A site built mostly of loops poses an awkward chemical problem: exposed backbone, charges and nonpolar side chains lie close together, and a binder must compensate for the water it strips from them. The target here is a bacterial DUF4399 domain-containing protein, and its partner is a helical minibinder of 93 residues. All structures and outcomes are computed, so real binding may differ.

Target sequence: MQKFKLKMLVLSMGLALAPSLATAGEHTGKDHTGPYFISPKNGETVSSTFTVVMGIEAMKVHKAGEIIEGTGHHHLIIDGAYVPEHKAVPADKQHIHFGKGQTETEVTLSPGKHTLTLQFANGIHQSYGKKMSTTIEVNVK

Starting binder: MSKEEQKKEVRELLKKLEKDFLKQLKELKKKGKEKESEKVLINFLKNIMKYVDSDLSEKVYKIGMKYYKKGFTEKNVRKMFREIEKDFLEALQ

The predicted pose of the binder on its target:
């Protein structure tokens, strides 16, 4: 069976009118708990190459490619702001996508002060907004 | 169904989706809401994921964001759909 499948032709009969997803999301503790940095800590001094470890409790981490309620994946934004709710996370080097469901990565940055922003987004990279984002500062040696 | 018939149907599907994409962009322009063109892309991505697996959906997303950054001129939208078509046809191989 091929890895890339085009679903059978019945789907070509027109755009289905998908109802709005009105389903309440799963609640997992504190109302404003978004993604967080397990490492590094806010204000930490790090070497030029360091590991970022990302956590979240309010939603499950799932690979990108389909919208599944209560799930999403991490994005790491270097020296940039959170992505507003419903906007697509940009696909560039400033916005690192963890579309396979990764929860850690190595990052290499120039010396100096940088901001790191975590942004959670759904399976088509639509941002869950500020409530599902967190920004820290690091000092890169 | 033969691979050539499948390719023809992919091309026809994508031509219909391209036409709809351009129509939505023209409607935004008439209303002075050209900066909302990302919504047209998002709607397209939601629809296309019904036809493709997650790996191809990710390729379409990356192509879509590339052309959104360049701007959704008619020329750029047609180029975008040609790139998407290439990936769809390769997926049939």
């Amino acid at each position: 069976m091929q890895k890339f499948k085009l679903k059978m032709l019945v789907l070509s009969m027109g755009l289905a009118l998908a109802p709005s997803l009105a389903t309440a999301g799963e609640h997992t503790g504190k109302d404003h708990t978004g993604p967080y940095f397990i490492s590094p800590k806010n204000g930490e001094t790090v070497s030029s190459t360091f590991t970022v470890v990302m956590g979240i409790e309010a939603m499950k981490v799932h690979k990108a490619g389909e919208i599944i309620e209560g799930t999403g994946h991490h994005h790491l934004i270097i020296d940039g702001a959170y992505v507003p709710e419903h906007k697509a996370v940009p696909a560039d080097k400033q916005h690192i996508h963890f579309g396979k469901g990764q929860t850690e990565t190595e990052v290499t940055l120039s010396p100096g002060k940088h901001t790191l922003t975590l942004q959670f987004a759904n399976g088509i990279h639509q941002s869950y907004g500020k409530k599902m984002s967190t920004t820290i500062e690091v000092n890169v040696k | 169904m033969s691979k050539e018939e499948q390719k023809k149907e992919v091309r026809e599907l994508l031509k219909k989706l391209e036409k709809d994409f351009l129509k939505q962009l023209k409607e935004l322009k008439k209303k002075g809401k050209e900066k909302e063109s990302e919504k047209v892309l998002i709607n397209f991505l939601k629809n296309i994921m019904k036809y493709v697996d997650s790996d191809l959906s990710e390729k379409v997303y990356k192509i879509g964001m590339k052309y959104y950054k360049k701007g959704f001129t008619e020329k750029n939208v047609r180029k975008m759909f040609r790139e998407i078509e290439k990936d769809f046809l390769e997926a049939l191989q």

Each trial is compared with the baseline, the best design so far. Residues belong to the binder unless marked as the target's.

Problem: The starting binder has no reliably modelled position on the target, so its contacts are unknown. How does I42F/D55F, in helices 2 and 3, alter recognition?

Solution: Predicted recognition worsens. Two added aromatic rings leave the placement uncertain, with no contacts to explain the decline.

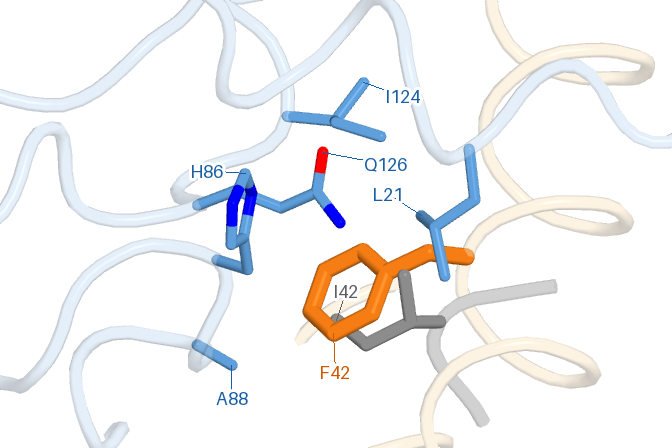
I42F with target His86, Ala88, Ile124 and Gln126, showing the old side chain in gray, the new in orange and target residues in blue. Throughout, dashed lines are the polar contacts of just the one model drawn; the discussion ignores those that don't recur across predictions.

Problem: How does D55L/L56M, in helix 3 of the same unplaced binder, look for binding?

Solution: Poor; modelled binding deteriorates. The pair removes a charge and adds nonpolar surface, but without a dependable pose the cause is unclear.

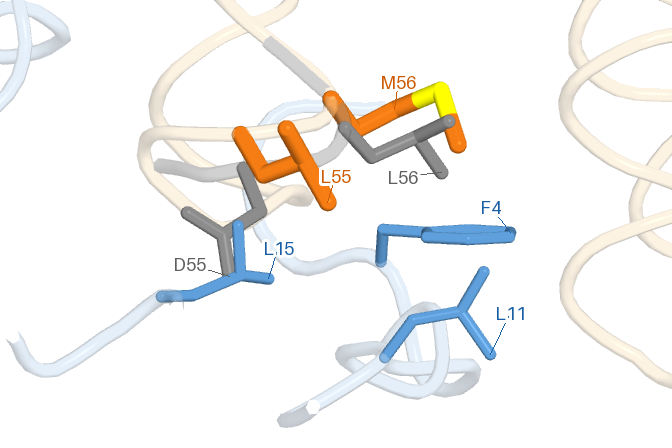
D55L/L56M with target Phe4, Leu11 and Leu15.

Problem: Does S54F, replacing a small polar residue in helix 3, make the starting binder stickier?

Solution: No, it is predicted to be about equally sticky. The ring alone does not settle where the binder sits.

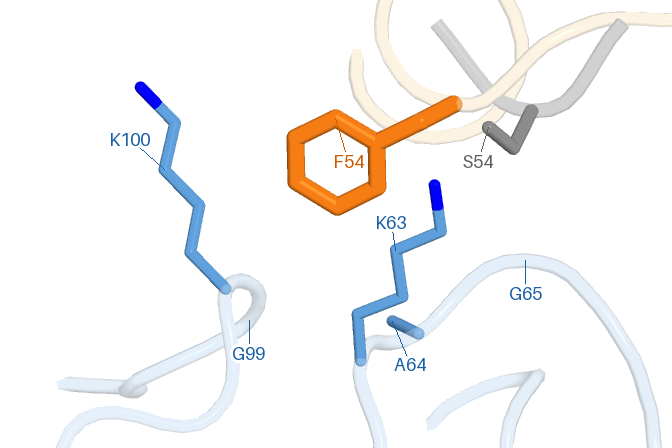
S54F with target Lys63, Ala64, Gly99 and Lys100.

Problem: Could E58G/Y61R, replacing an acid and an aromatic residue in helix 3, weaken the interaction?

Solution: Yes, weakening is predicted, and the start remains the baseline. No trustworthy contacts explain it, though glycine may destabilise the helix.

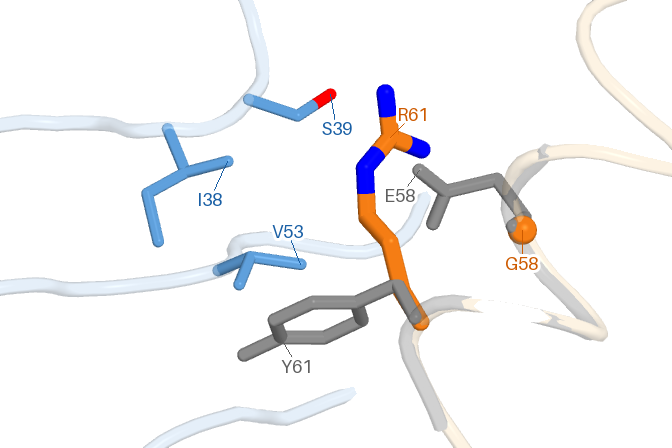
E58G/Y61R with target Ile38, Ser39 and Val53, the old binder overlaid on the new pose.

Problem: Met49 in helix 2 and Leu92 in helix 4 have no established partners. True or false: M49V/L92V would favor binding.

Solution: True, as modelled, and this becomes the baseline. A definite pose appears, with Val49 against target Gly65, Ile67 and Ile124, while Val92 makes no consistent contact. Compact valine plausibly suits that nonpolar patch, although neither swap is tested alone.

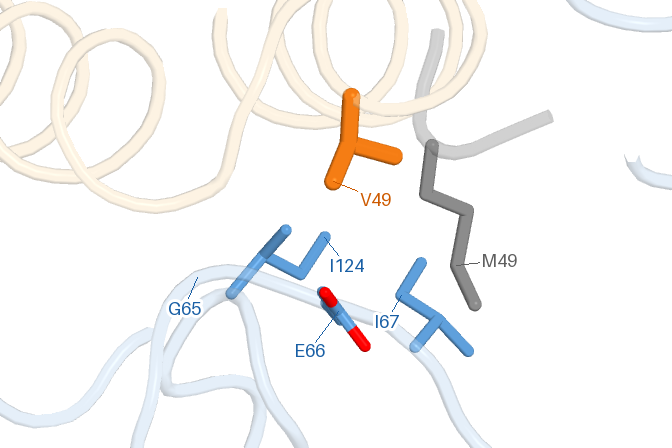
M49V with target Gly65, Ile67 and Ile124.

Problem: Ser57 in helix 3 grazes target Gly65. How does S57F alter recognition?

Solution: Predicted recognition improves greatly, and the swap is kept. Phe57 rests on target Gly65 and Ile124, probably burying surface that serine cannot cover. The binder shifts, and Ser54 leaves target Gly65 to meet target Lys63 and hydrogen-bond to the backbone of target Ala64.

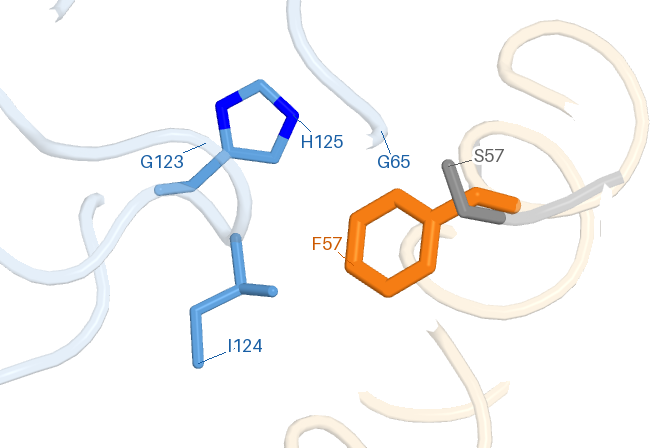
S57F with target Gly65 and Ile124, the old binder overlaid on the new pose.

Problem: Leu45 in helix 2 brushes target Ile124, and loop residue Asp53 lies against target Lys5. How does L45M/D53T look for binding?

Solution: Very poor; computed binding deteriorates sharply, and the pose becomes uncertain. Removing an acid beside a lysine could be responsible, as could altered packing around position 45.

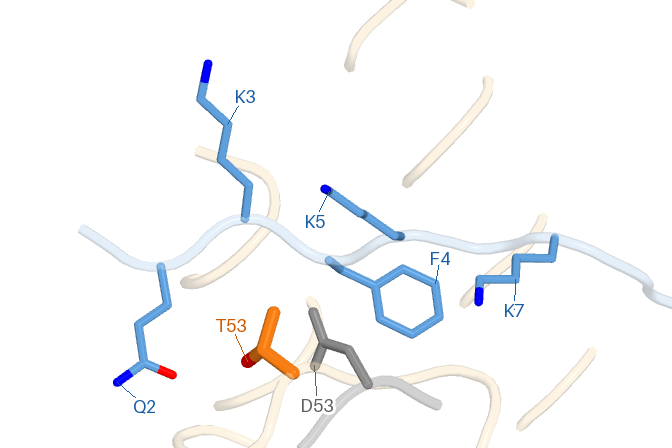
D53T with target Lys3, Lys5 and Lys7.

Problem: Terminal Met1 has no regular partner, while Val49 contacts target Gly65, Ile67 and Ile124. Does M1Q/V49S make the binder stickier?

Solution: No, it is predicted to be far less sticky. Gln1 stays free, and Ser49 only skims target Gly65 and Ile124, although a shift brings Lys46 onto target Ile67. Lost nonpolar packing at position 49 is the likelier cause.

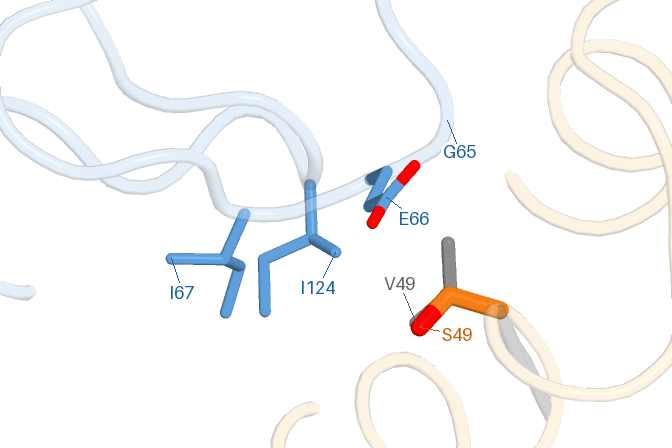
V49S with target Gly65, Ile67 and Ile124.

Problem: Leu13 in helix 1 lightly touches target Leu9, and terminal Gln93 has no lasting contact. Could L13G/Q93F weaken the interaction?

Solution: Yes, a large weakening is expected. Gly13 grazes target Met13, and Phe93 finds no partner. The binder moves, gaining contacts with target Leu9, Val10 and Met13 but parting Ser54 from target Lys63. Glycine may undermine helix 1 enough to outweigh those gains.

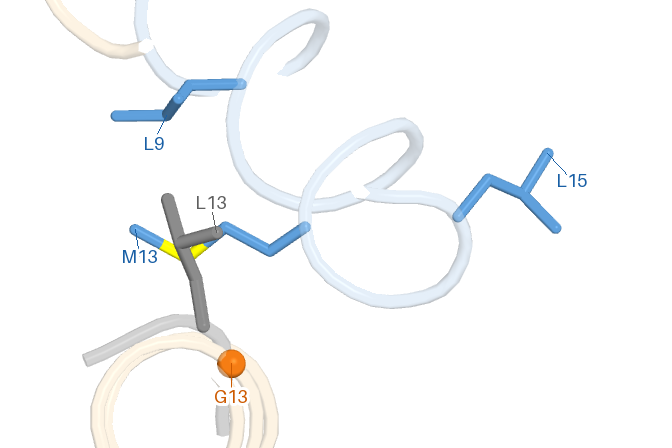
L13G with target Leu9, Met13 and Leu15.

Problem: Lys16 in helix 1 has no steady partner, while Tyr51 in helix 2 meets target Leu9 and shares a backbone hydrogen bond with target Lys7. True or false: K16D/Y51V would favor binding.

Solution: False; it strongly disfavors predicted binding. Asp16 stays unengaged, Val51 meets target Met8 instead, and Ser54 loses target Lys63 as the pose shifts. The charge reversal may contribute, but the two effects cannot be separated.

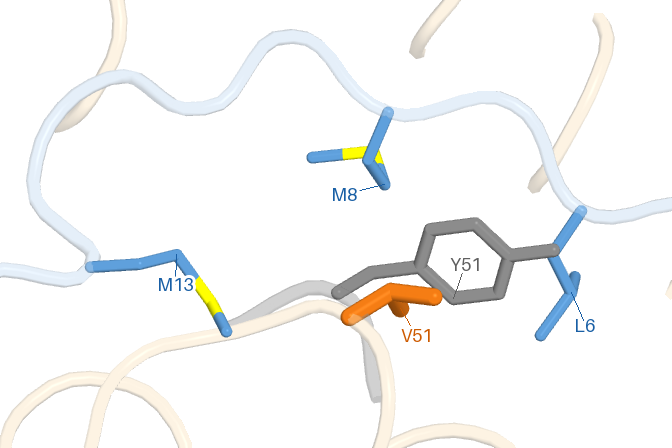
Y51V with target Leu6, Met8 and Met13, the old binder overlaid on the new pose.

Problem: How does K16W, replacing that same unengaged lysine, alter recognition?

Solution: Modelled recognition worsens. Trp16 just reaches target Met1, while the binder shifts and Glu58 loses its packing against target His125. A marginal contact seems to come at the expense of a more useful one.

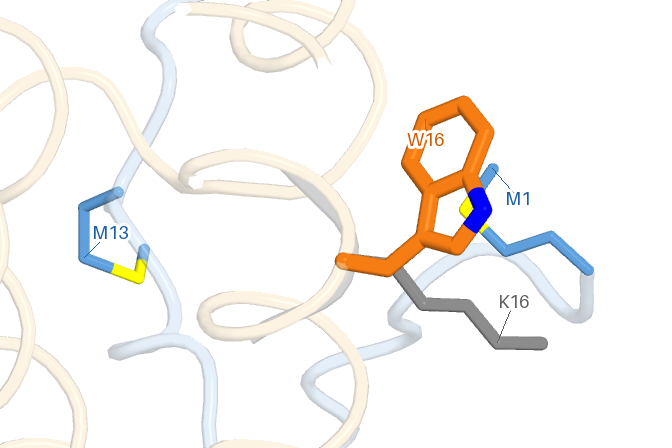
K16W with target Met1 and Met13.

Problem: Glu38 in helix 2 forms a salt bridge with target Lys87 and hydrogen-bonds to the backbone of target Ala88. Ser54 engages target Lys63 and Ala64. How does E38Q/S54F look for binding?

Solution: Promising: predicted binding improves, and both swaps join the baseline. Gln38 gives up the salt bridge but keeps the hydrogen bond and nestles against target Ala88. Phe54 covers target Ala64, Gly99 and Lys100. Since S54F alone is neutral in the starting binder, either the ring needs an established pose or Gln38 supplies the gain.

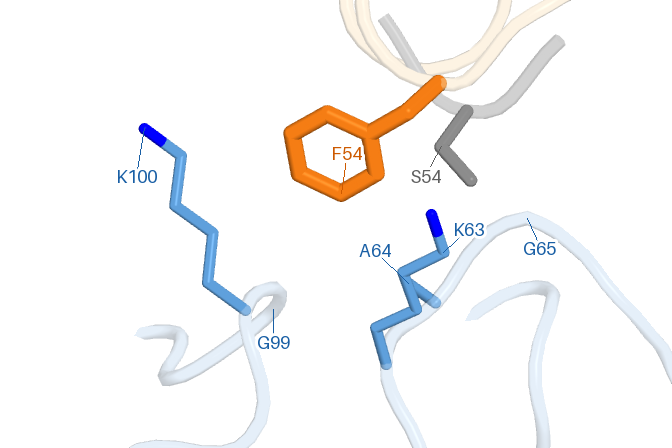
S54F with target Ala64, Gly99 and Lys100.

Problem: Phe57 now leans on target Ile124. Does F57Q make the binder stickier?

Solution: No, it is computed to be much less sticky and loses its defined placement. With serine and glutamine both far behind phenylalanine, this position appears to need a large nonpolar group.

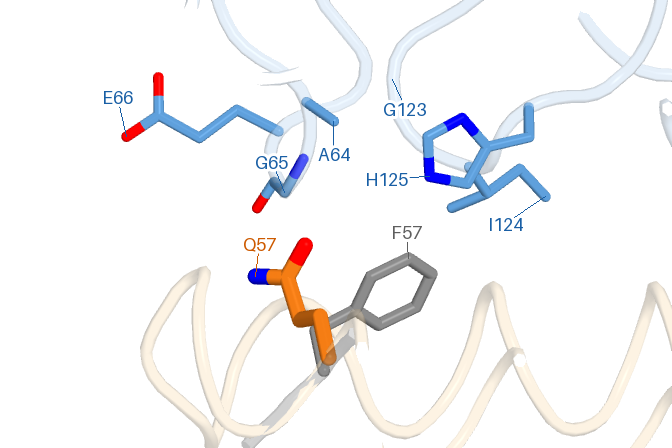
F57Q with target Gly65 and Ile124, the variant overlaid on the earlier pose.

Problem: In helix 2, Asn47 brushes target Leu17 and Tyr51 rests on target Leu9. Could N47Q/Y51E weaken the interaction?

Solution: Unlikely; it is predicted to stay similar, and the baseline stands. In a shifted pose, Gln47 has no regular contact, Leu13 leaves target Leu9, and Glu51 bonds backbone to backbone with target Leu6. Such bonds need no particular side chain, which may be why tyrosine is dispensable here.

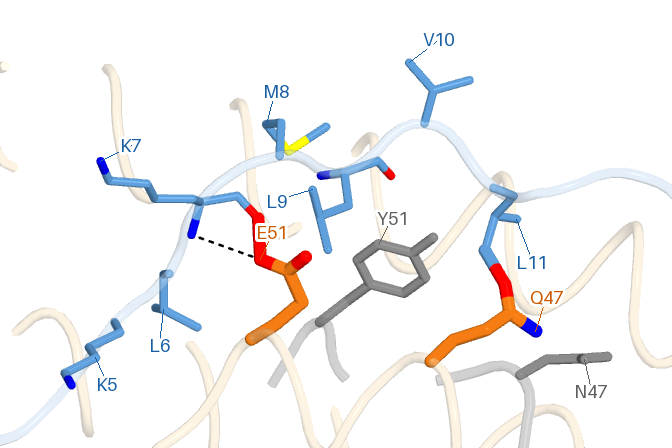
N47Q/Y51E with target Leu6, Lys7 and Leu9.

Problem: Asp20 in helix 1 contacts target Leu17, while Lys50 in helix 2 is unengaged. True or false: D20N/K50F would favor binding.

Solution: False; modelled binding falls steeply. Asn20 loses the contact, Phe50 merely grazes target Lys7, and Tyr61 trades target Ala88 for target His97. The lost packing may matter, but it hardly explains so large a drop.

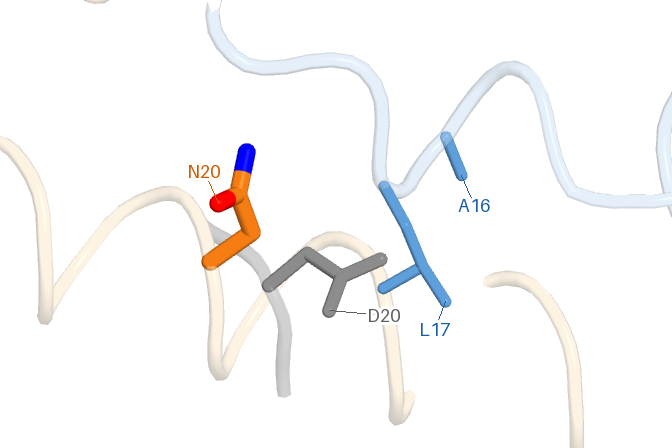
D20N with target Ala16 and Leu17.

Problem: In helix 4, Glu90 has no consistent partner, and Ala91 skims target Lys3 and Phe4. How does E90A/A91R alter recognition?

Solution: Predicted recognition is essentially unchanged, so neither swap is kept. The pose shifts and Arg91 lies against target Phe4, perhaps gaining only enough to pay for restraining a flexible side chain.

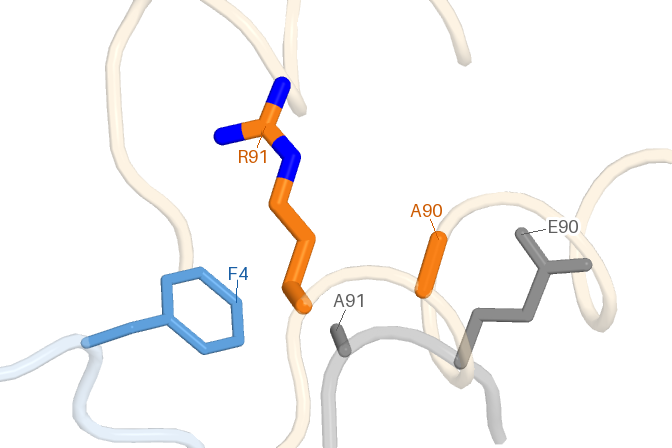
E90A/A91R with target Phe4.

Problem: Asn43 in helix 2 lightly touches target Pro19 and Ser20, while Phe54 covers target Ala64, Gly99 and Lys100. How does N43L/F54Y look for binding?

Solution: Unremarkable, with computed binding about the same and the baseline retained. Leu43 meets target Ala18, and a shift brings Lys46 to target Ile67 and Tyr61 to target His97. Tyr54 keeps phenylalanine's partners, suggesting that either ring fits.

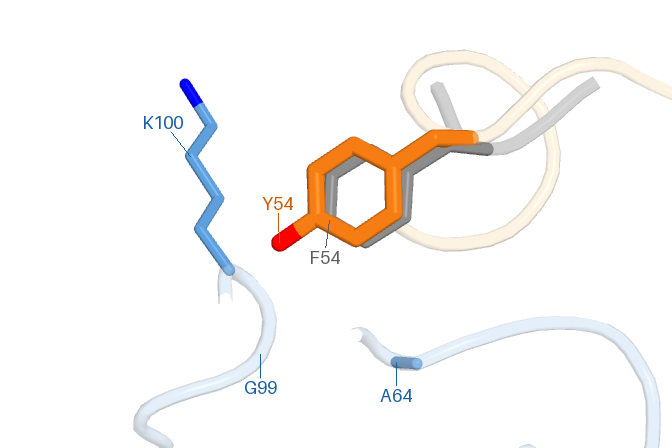
F54Y with target Ala64, Gly99 and Lys100.

Problem: Val10 in helix 1 makes glancing contact with target Leu9. Does V10A make the binder stickier?

Solution: Yes, it is predicted to be stickier, and the swap is kept. Ala10 and Val92 both settle against target Phe4, while Leu13 leaves target Leu9. The smaller side chain probably makes room for the target's ring.

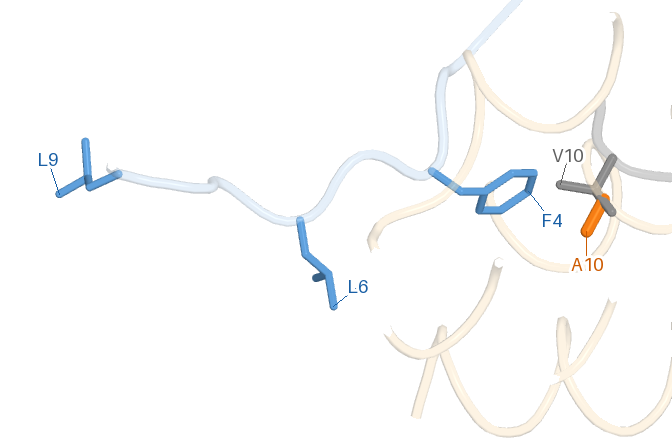
V10A with target Phe4, Leu6 and Leu9.

The best design overall carries V10A/E38Q/M49V/S54F/S57F/L92V. Its interface is confidently modelled, and its predicted binding far exceeds that of the start.

Final binder: MSKEEQKKEARELLKKLEKDFLKQLKELKKKGKEKESQKVLINFLKNIVKYVDFDLFEKVYKIGMKYYKKGFTEKNVRKMFREIEKDFLEAVQ

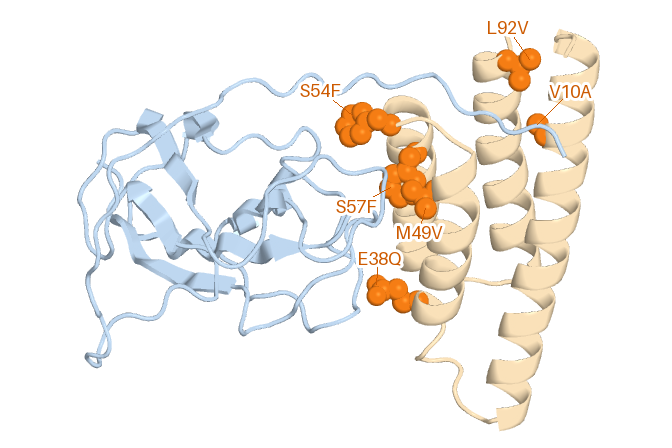
The final complex, with the target pale blue, the binder pale orange and side chains that differ from the start as orange spheres.

For this target, the predictions chiefly favor nonpolar cover over its Gly65 and Ile124, supplied by a phenylalanine at binder position 57 and a compact valine at 49. Either phenylalanine or tyrosine appears to suit position 54, against target Ala64, Gly99 and Lys100. A small residue is favored at position 10, where alanine joins Phe88 and Val92 around target Phe4.

The modelled interface also includes contacts never tested singly. Gln38 and Tyr61 hydrogen-bond to the target backbone at Ala88 and Val89, Glu58 bonds to target His125, and Lys69 pairs with target Asp92. Ile42 and Met65 add packing on target Ala88, as does Lys46 on target Ile124.

The predictions argue against polar residues at 57 and tryptophan at 16. Less directly, because those swaps come in pairs, they discourage serine at 49, glycine within helices, and aromatic rings added where they find little to rest on.